User: Here are the two sequences. The target is a GrpB domain from Actinomycetes, a predicted nucleotidyltransferase of the UPF0157 family.
Target: MTDRPAWATEPVEVLPADPEWQRLGEELCRTVQGTLARWLVAPVEHVGPTAVPGLAARPVLGLQAAVADLGCAPAAALALGDDRHLVPADLDARPWRRFLVHVVDDARAAHLHLLPAGSERWAEQLAFRDALRRDPDLVQRYAVLEQRLAAEHADDREAYTAGKEGFVSAVLGRPPTQSRPPSPPPDVRGRAGGAAAPPRR
The binder is a 73-residue minibinder.
Starting design: SRRERLLAKLEEVVDYFKGEDLLTDEEDDMFNNFMQKLSTTDDDDDDDDDDIKEELIELVAEFSKLSSRDAFQ

Structure prediction before any mutation:
């Protein structure tokens, strides 16, 4: 049985806010935007909790890029280089995006979401980020939620991510979209590793 | 080296297409031939590597368009 890479099985750990995250996110957005220019239909955006000053977070920079066609993902991964890994679509199980993981020193440094032009998820991620940027009470409440979820789901990154969904929907005043993936059933048969784990066949 | 990293990245991309069951035998042969070309090309000129990388990106982008062969395509 082949072991998964360490970055695919990292425990969830929320760290204190670090002002370098906003600087690094802006810098990474410019780099990714330059590399992917031929496919982009909008500027690359820093999203997620590291895009919000003062917010404790997992130290993984979230980026999103809008493209005309998600089919560009393999070519985009090649252009981005050997430290960015395209997650197989059936393992990511989110047909509304393609997902790349930037790995530095065997740890996740950034996530890149490729989204189709006109995606509601593009607008929702920006609206959520911008709401938190404007409202310190929301920042405090989200940080409490993140810390609780990290304690409850330290070894289950997907459960950690899914647990944030209700808060995001409430801040946006919207129900979840139909394209959001459901939670997996509570059956342990045939468990796969993290997003970068090899496909089972 | 830069060449070795590019080859490893191409293999990852090819495995992505194979995991999606998106390659015909002819397309798989084209990828294998291109990887063999990279393996046998003199790698002491970094400018040639940039040109090869760009050609490879365009090839992979073209295969992505052709590989959109869902049941209703």
């Amino acid at each position: 049985m082949t072991d998964r890479p360490a970055w695919a099985t990292e425990p969830v750990e929320v760290l204190p806010a670090d002002p370098e995250w906003q600087r690094l996110g802006e810098e990474l957005c410019r780099t990714v935007q330059g590399t992917l220019a031929r496919w982009l239909v909008a500027p690359v955006e820093h999203v997620g909790p590291t895009a919000v000053p003062g917010l404790a977070a997992r130290p993984v920079l979230g980026l999103q890029a809008a493209v005309a066609d998600l089919g560009c993902a393999p070519a985009a991964a090649l252009a981005l280089g050997d430290d960015r890994h395209l997650v197989p679509a059936d393992l990511d199980a989110r047909p509304w995006r393609r997902f790349l993981v930037h790995v530095v020193d065997d740890a996740r440094a950034a996530h890149l979401h490729l989204l189709p032009a006109g995606s509601e998820r593009w607008a929702e991620q920006l609206a959520f980020r911008d709401a938190l940027r404007r409202d310190p009470d929301l920042v405090q409440r989200y940080a409490v939620l993140e810390q609780r979820l990290a304690a409850e789901h330290a070894d289950d990154r997907e459960a950690y991510t899914a647990g944030k969904e209700g808060f995001v929907s409430a801040v946006l005043g919207r129900p979840p979209t139909q394209s959001r993936p459901p939670s997996p059933p509570p059956d342990v048969r045939g468990r796969a590793g993290g997003a970068a784990a090899p496909p089972r066949r | 080296s830069r060449r070795e990293r590019l080859l490893a990245k191409l293999e990852e991309v090819v495995d992505y297409f194979k995991g999606e069951d998106l390659l015909t035998d002819e397309e798989d042969d084209m990828f294998n031939n291109f990887m063999q070309k990279l393996s046998t090309t003199d790698d002491d000129d970094d400018d040639d590597d940039d040109d090869i990388k760009e050609e490879l990106i365009e090839l992979v982008a073209e295969f992505s368009k052709l590989s959109s062969r869902d049941a209703f395509q």
Which part of the target is in play?

Expert: The site mixes greasy and charged surface. Target helices supply Arg38, Trp39, Gly71, Pro74, Ala75, Ala77, Leu78, Ala79, Ala89 and Asp90. Strands add Arg84, His85, Leu86 and Arg98, and loops add Asp69, Gly81, Asp82, Val87 and Pro88. The starting design has no pose on it that can be trusted. Structures and effects here are computed, not measured: each effect is read from how a structure prediction model scores the interface.

User: Trial 1 is D21G, in a binder loop. Tell me whether the variant gains or loses affinity for the target.

Expert: It is predicted to gain affinity, by a large margin, and becomes the running best. The contacts don't explain why, because Gly21 has no lasting contact with the target. Glycine is more flexible than aspartate and carries no charge, so the benefit may come through the binder's own fold.

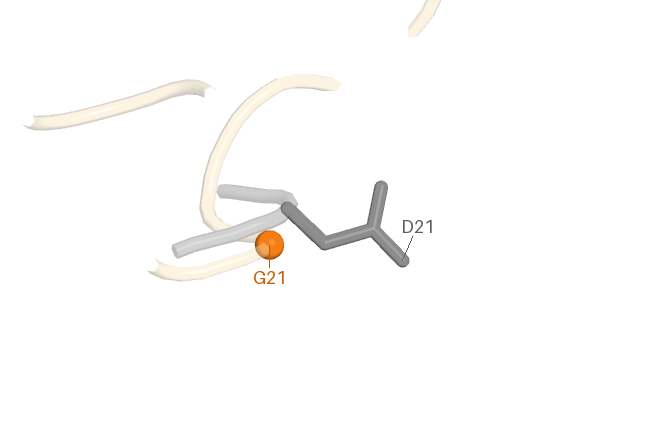
D21G in close-up, with the old side chain in gray, the new one in orange and no target residue (blue) close enough to be drawn. Here and below, any dashes link polar atoms that lie close in one sampled model; the text counts only contacts that most of the models share.

User: Trial 2 is I57L, on the binder's third helix. Characterise the binding outcome.

Expert: Strongly impaired binding, by prediction, so Ile57 stays. In the running best, Ile57 lies against the target's Trp39, Leu78 and Ala79. With Leu57 the model no longer gives a dependable pose. Both side chains are greasy and equal in size, so the likely issue is shape: isoleucine branches closer to the backbone.

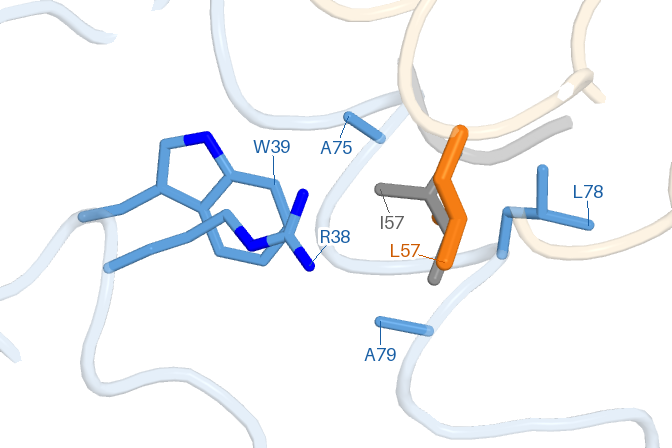
I57L in close-up, with the target's Arg38, Trp39, Ala75, Leu78 and Ala79.

User: Trial 3 pairs V13I, on the first helix, with A71R, in a loop near the binder's end. I'm planning to introduce both. What happens to binding?

Expert: Predicted binding increases plainly, and both replacements are carried forward. Val13 already rests on the target's Pro74, and Ile13 does the same with one more carbon. Position 71 has no lasting target contact as alanine or arginine. The extra greasy bulk at 13 is the likelier source of the gain, but the two were not tried apart.

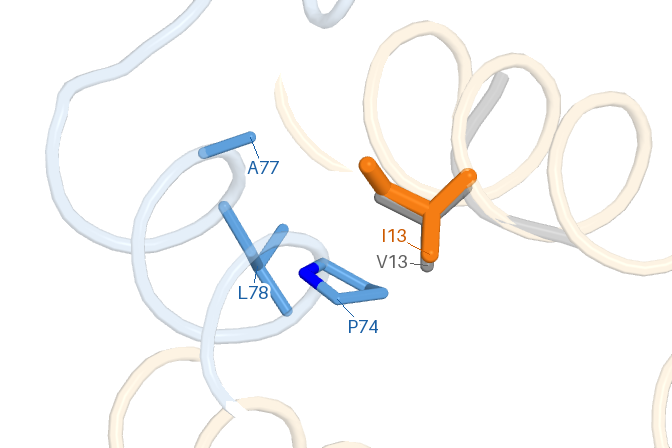
V13I in close-up, with the target's Pro74, Ala77 and Leu78.

User: Trial 4 pairs K9H with F17M, both on the first helix. Is binding better after them, or not?

Expert: Better, yes, by a plain predicted margin, and both join the running best. Lys9 touches the target's Ala77, Leu78, Gly81 and Asp82, and its side chain hydrogen-bonds to the backbone of Gly81 and Arg84. His9 keeps Leu78, Gly81, Asp82 and the Gly81 bond. Position 17 meets the target's Pro74 as either phenylalanine or methionine. Elsewhere, the binder's Tyr16 loses a hydrogen bond to Arg98, and its Ser64 loses one to the backbone of Gly71. On this count contacts shrink, so they don't explain the gain, nor which replacement brings it.

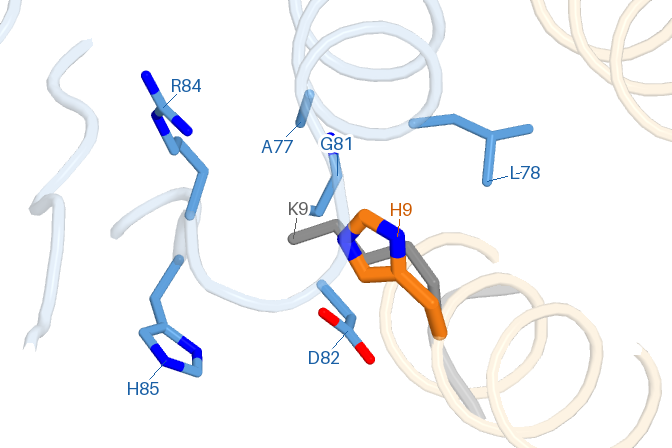
K9H in close-up, with the target's Ala77, Leu78, Gly81, Asp82, Arg84 and His85.

User: Trial 5 pairs N32D, on the second helix, with D47T, on the third. Describe the change in predicted affinity.

Expert: Predicted affinity holds steady, and neither replacement is kept. None of the four side chains, old or new, has a lasting target contact. One replacement adds a negative charge and the other removes one, apparently too far from the target to matter.

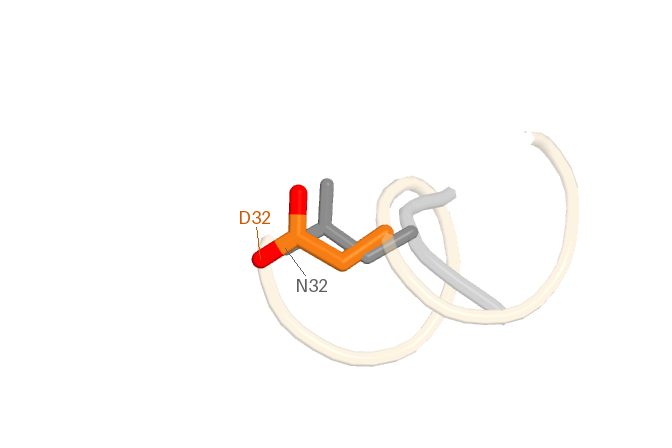
N32D in close-up, with no target residue close enough to be drawn.

User: Trial 6 pairs L38I, on the second helix, with S68A, in a loop. Up, down, or flat: binding after both?

Expert: Flat, by prediction, so the running best stands. Neither position has a lasting target contact before or after. The one change at the interface is that the binder's Glu20 no longer sits close to the target's Asp90, a pairing of like charges. Easing that brings no visible benefit here.

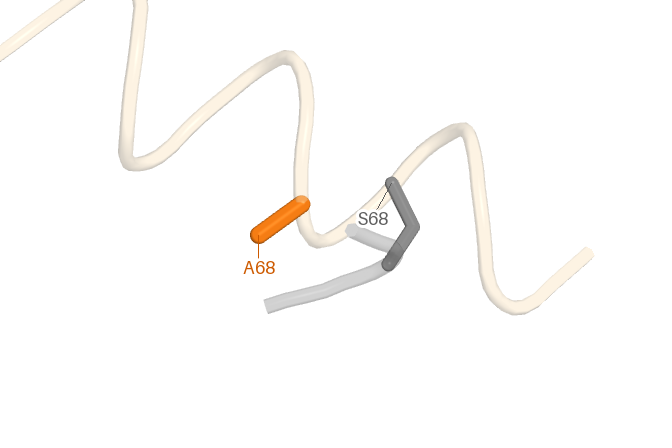
S68A in close-up, with no target residue close enough to be drawn.

User: Trial 7 pairs E4N, on the first helix, with D48T, on the third. Tell me whether the variant gains or loses affinity for the target.

Expert: Neither; predicted affinity is unchanged, and the running best keeps Glu4 and Asp48. Both replacements remove a negative charge, yet neither position touches the target in any lasting way, which fits the lack of effect.

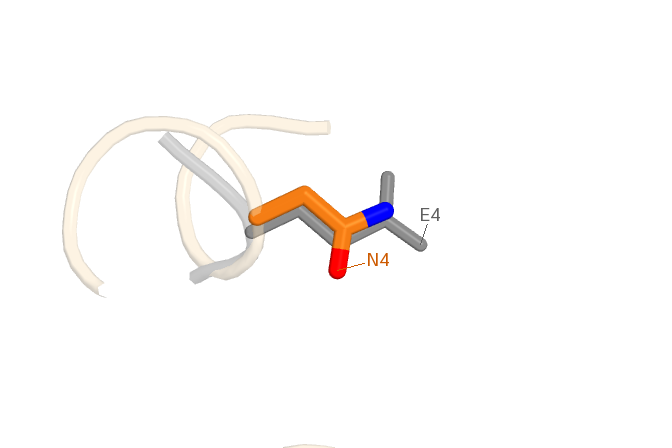
E4N in close-up, with no target residue close enough to be drawn.

User: Trial 8 returns to position 57 with I57Y, alongside F72E in the loop near the end. Characterise the binding outcome.

Expert: Impaired binding, and heavily so in the prediction; both are dropped. The binder shifts on the target, and Tyr57 has no lasting contact where Ile57 met Trp39, Leu78 and Ala79. Lys53 of the binder also loses its hold on Ala79. The binder's Ile13, Phe31 and Val60 now reach Leu78, without making up the difference. Tyrosine is probably too bulky for the place isoleucine fills. Position 72 touches nothing lastingly in either form, though its share can't be excluded.

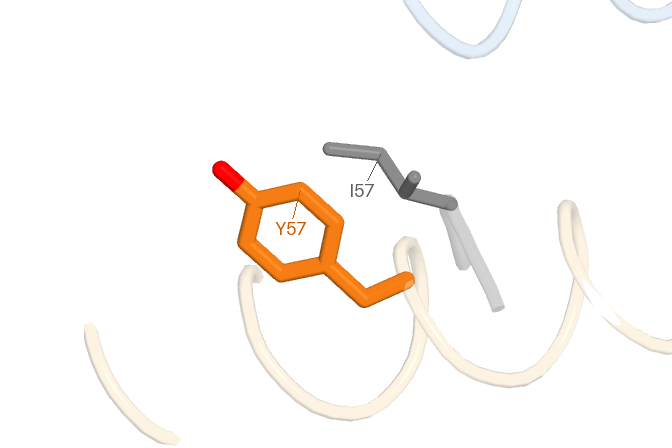
I57Y in close-up, with the old binder laid onto the new pose and no target residue close enough to be drawn.

User: Trial 9 pairs Y16F, on the first helix, with A61R, on the third. I'm planning to introduce both. What happens to binding?

Expert: Predicted binding decreases plainly, and the running best is unchanged. Tyr16 lies against the target's Pro74, Leu86, Val87 and Pro88; Phe16 keeps all four and adds Ala89. Ala61 only grazes the target's Ala75, while Arg61 covers both Ala75 and Trp39. The pose shifts, and the binder's Glu20 trades a hydrogen bond to the backbone of Ala89 for a salt bridge with Arg98. More contact, then, but a worse prediction. Arginine's bulk may force the shift, though the pair can't be separated.

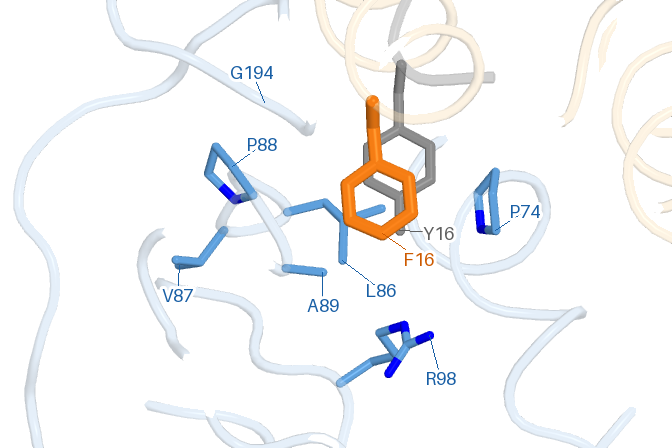
Y16F in close-up, with the target's Pro74, Leu86, Val87, Pro88, Ala89 and Arg98.

User: Trial 10 pairs M17V, on the first helix, with A61M, on the third. Is binding better after them, or not?

Expert: Not. It's plainly worse by prediction, and Met17 and Ala61 stay. Val17 still meets the target's Pro74, and Met61 reaches Trp39, Cys72 and Ala75. Meanwhile the binder's Glu20 and Lys53 lose their hydrogen bonds to the backbone of Ala89 and Ala79. As with arginine at 61, a larger side chain adds contact without a predicted benefit, perhaps because it crowds the helix. Val17 may share the blame.

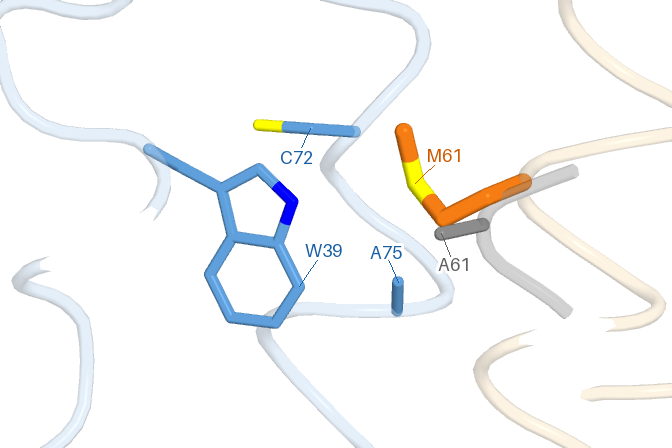
A61M in close-up, with the target's Trp39, Cys72 and Ala75.

User: Trial 11 pairs L10R, on the first helix, with E54N, on the third. Describe the change in predicted affinity.

Expert: Predicted affinity falls a long way, with no trustworthy pose left, so neither is kept. Leu10 just brushes the target's Leu78, and Glu54 forms a salt bridge with the target's Arg38. Asparagine has no charge to offer Arg38, and arginine puts a charge beside a greasy residue. Either could do harm; the trial doesn't say which does.

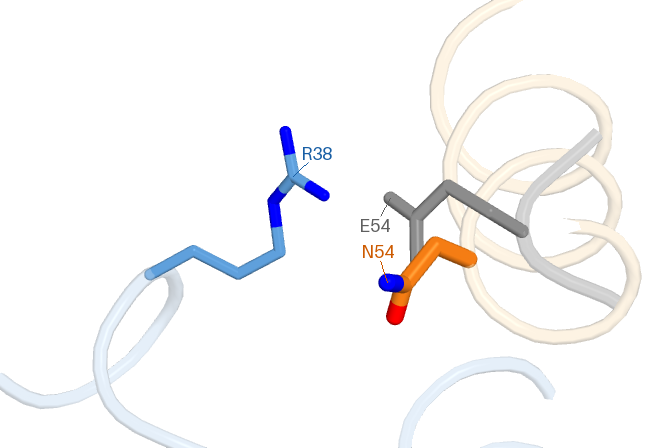
E54N in close-up, with the target's Arg38.

User: Trial 12 pairs Y16M, on the first helix, with I57E, on the third. Up, down, or flat: binding after both?

Expert: Down, and far down in the prediction; the running best holds. No dependable pose remains. Tyr16 had covered Pro74, Leu86, Val87 and Pro88 of the target, and Ile57 had covered Trp39, Leu78 and Ala79. A charged glutamate suits that second, greasy patch badly. Methionine also gives up the aromatic ring at 16, so the damage can't be assigned to one position.

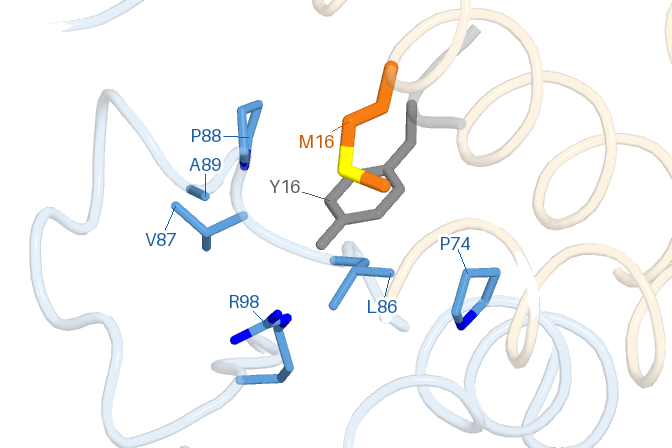
Y16M in close-up, with the variant laid onto the earlier design's pose and the target's Pro74, Leu86, Val87, Pro88, Ala89 and Arg98.

User: Trial 13 is H9F alone, on the first helix. Tell me whether the variant gains or loses affinity for the target.

Expert: It is predicted to lose affinity, plainly, so His9 stays. Phe9 keeps Leu78, Gly81 and Asp82 of the target and adds Ala77, but the hydrogen bond to the backbone of Gly81 disappears. Two others go with it: the binder's Glu12 to the target's His85, and Lys53 to the backbone of Ala79. Phenylalanine's side chain cannot hydrogen-bond as histidine's can, which probably costs more than the added greasy contact returns.

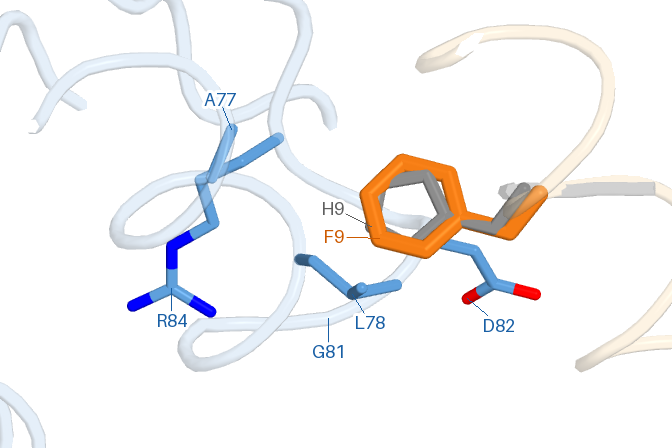
H9F in close-up, with the target's Ala77, Leu78, Gly81, Asp82 and Arg84.

User: Trial 14 pairs K65Q, at the end of the third helix, with F72V, in the loop. Characterise the binding outcome.

Expert: Unchanged binding, by prediction, and neither is adopted. Lys65 makes only slight contact with the target's Asp69 and Gly71. Gln65 settles against Gly71 and Cys72, and the binder's Ser64 gains a hydrogen bond to the backbone of Gly71. Position 72 has no lasting contact either way. These extra touches seem to lie at an edge that counts for little.

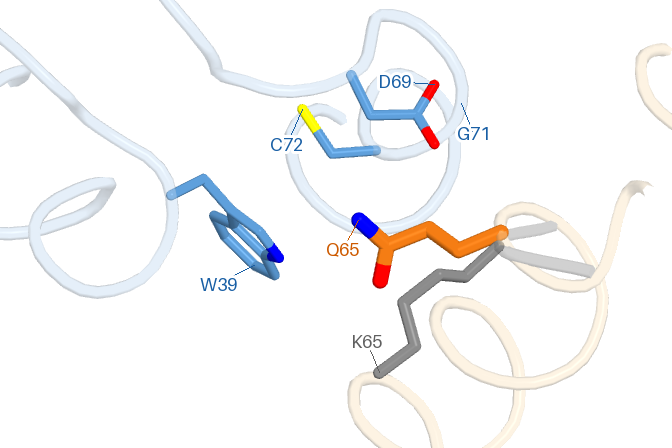
K65Q in close-up, with the target's Trp39, Asp69, Gly71 and Cys72.

User: Trial 15 pairs R5T, near the start of the first helix, with I57S, on the third. I'm planning to introduce both. What happens to binding?

Expert: Predicted binding decreases plainly, and Arg5 and Ile57 remain. Arg5 forms a salt bridge with the target's Asp82; Thr5 still touches Asp82 but has no charge to pair with it. Ser57 has no lasting contact in place of Trp39, Leu78 and Ala79. The pose shifts, and Lys53 of the binder lets go of Ala79. Losing a charge pair and a greasy anchor would each be expected to hurt, but their shares are unknown.

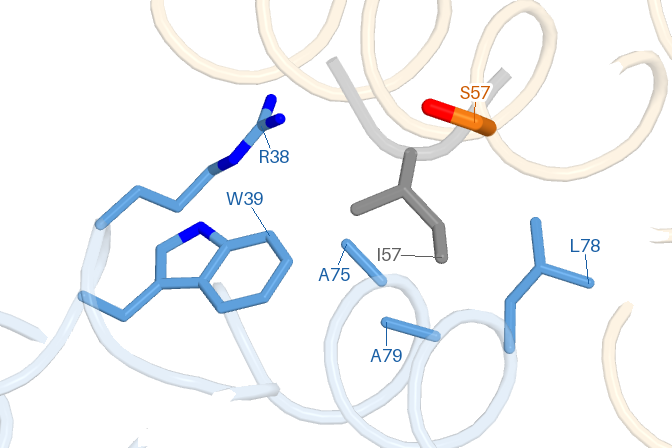
I57S in close-up, with the target's Arg38, Trp39, Ala75, Leu78 and Ala79.

User: Trial 16 pairs L10Q, on the first helix, with F72L, in the loop. Is binding better after them, or not?

Expert: Not. It's far worse by prediction, and the running best stays put. The contacts don't account for it: position 10 grazes the target's Leu78 as leucine or glutamine, position 72 has no lasting contact, and Ser64 of the binder even gains a hydrogen bond to the backbone of Gly71. Swapping greasy leucine for polar glutamine is the likelier cause, perhaps by disturbing the binder's own packing.

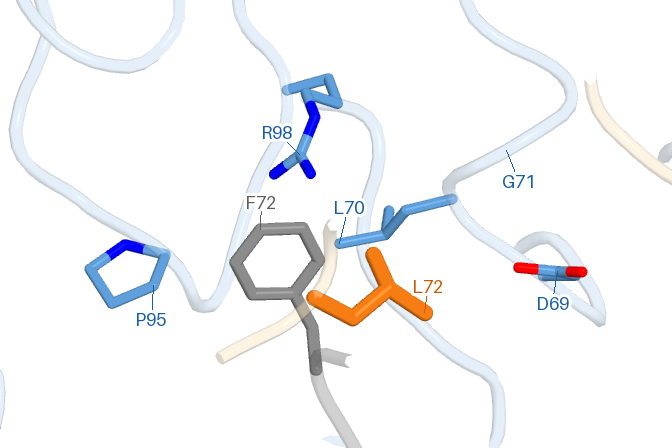
F72L in close-up, with the target's Asp69, Leu70, Gly71, Pro95 and Arg98.

User: Trial 17 is L10Y alone. Describe the change in predicted affinity.

Expert: Predicted affinity falls plainly, so Leu10 is retained. Tyr10 presses on the target's Leu78 more firmly than leucine does, yet the prediction worsens. The larger, partly polar side chain probably fits this position poorly.

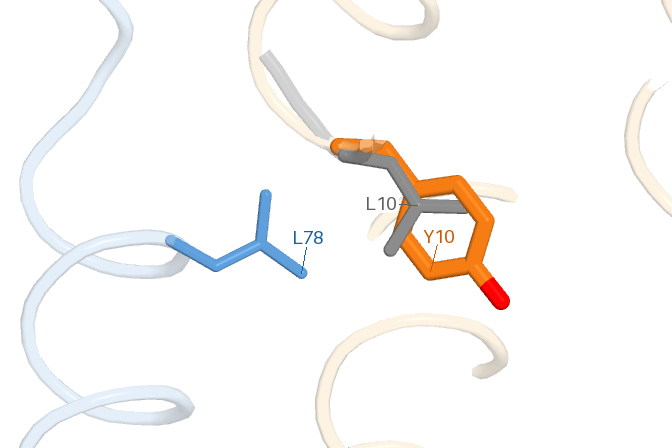
L10Y in close-up, with the target's Leu78.

User: That is the last trial. Which design comes out best?

Expert: The one formed in trial 4, carrying D21G, V13I, A71R, K9H and F17M. It is predicted to be far better than the start, with a confident interface.
Final design: SRRERLLAHLEEIVDYMKGEGLLTDEEDDMFNNFMQKLSTTDDDDDDDDDDIKEELIELVAEFSKLSSRDRFQ

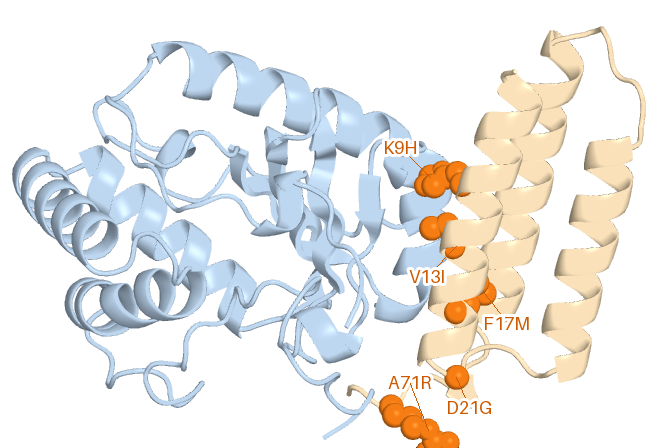
The whole final complex, with the target in pale blue, the binder in pale orange and the side chains that differ from the start as orange spheres.

User: So what does this target want from a binder?

Expert: The predictions favor two helices that fill the greasy surface and hold its charged and polar rim. Position 57 is the clearest anchor: isoleucine, against Trp39, Leu78 and Ala79. Leucine alone fails there, and tyrosine, glutamate and serine all sit in variants that do worse. On the first helix, isoleucine at 13, tyrosine at 16 and methionine at 17 cover Pro74, with Tyr16 extending to Leu86, Val87 and Pro88. The support for those three comes only from paired replacements.

Around them, position 9 wants a side chain that can hydrogen-bond to the backbone of Gly81; histidine does so, and phenylalanine alone is worse. Opposite charges suit the rim: Arg5 with Asp82, and Glu54 with Arg38, though both were tested only in pairs. Lys53 and Glu12 add hydrogen bonds to Ala79's backbone and to His85, but were never varied.

What to avoid is mostly bulk or polarity in the wrong place. Keep leucine at 10, where tyrosine alone is worse and arginine and glutamine appear in much worse pairs. Keep position 61 small, since arginine and methionine there add contacts in variants that still fall, though each had a partner. Extra contact is therefore no guarantee of a better prediction. Changes away from the interface mostly do little, but D21G shows that a residue without target contact can still matter greatly.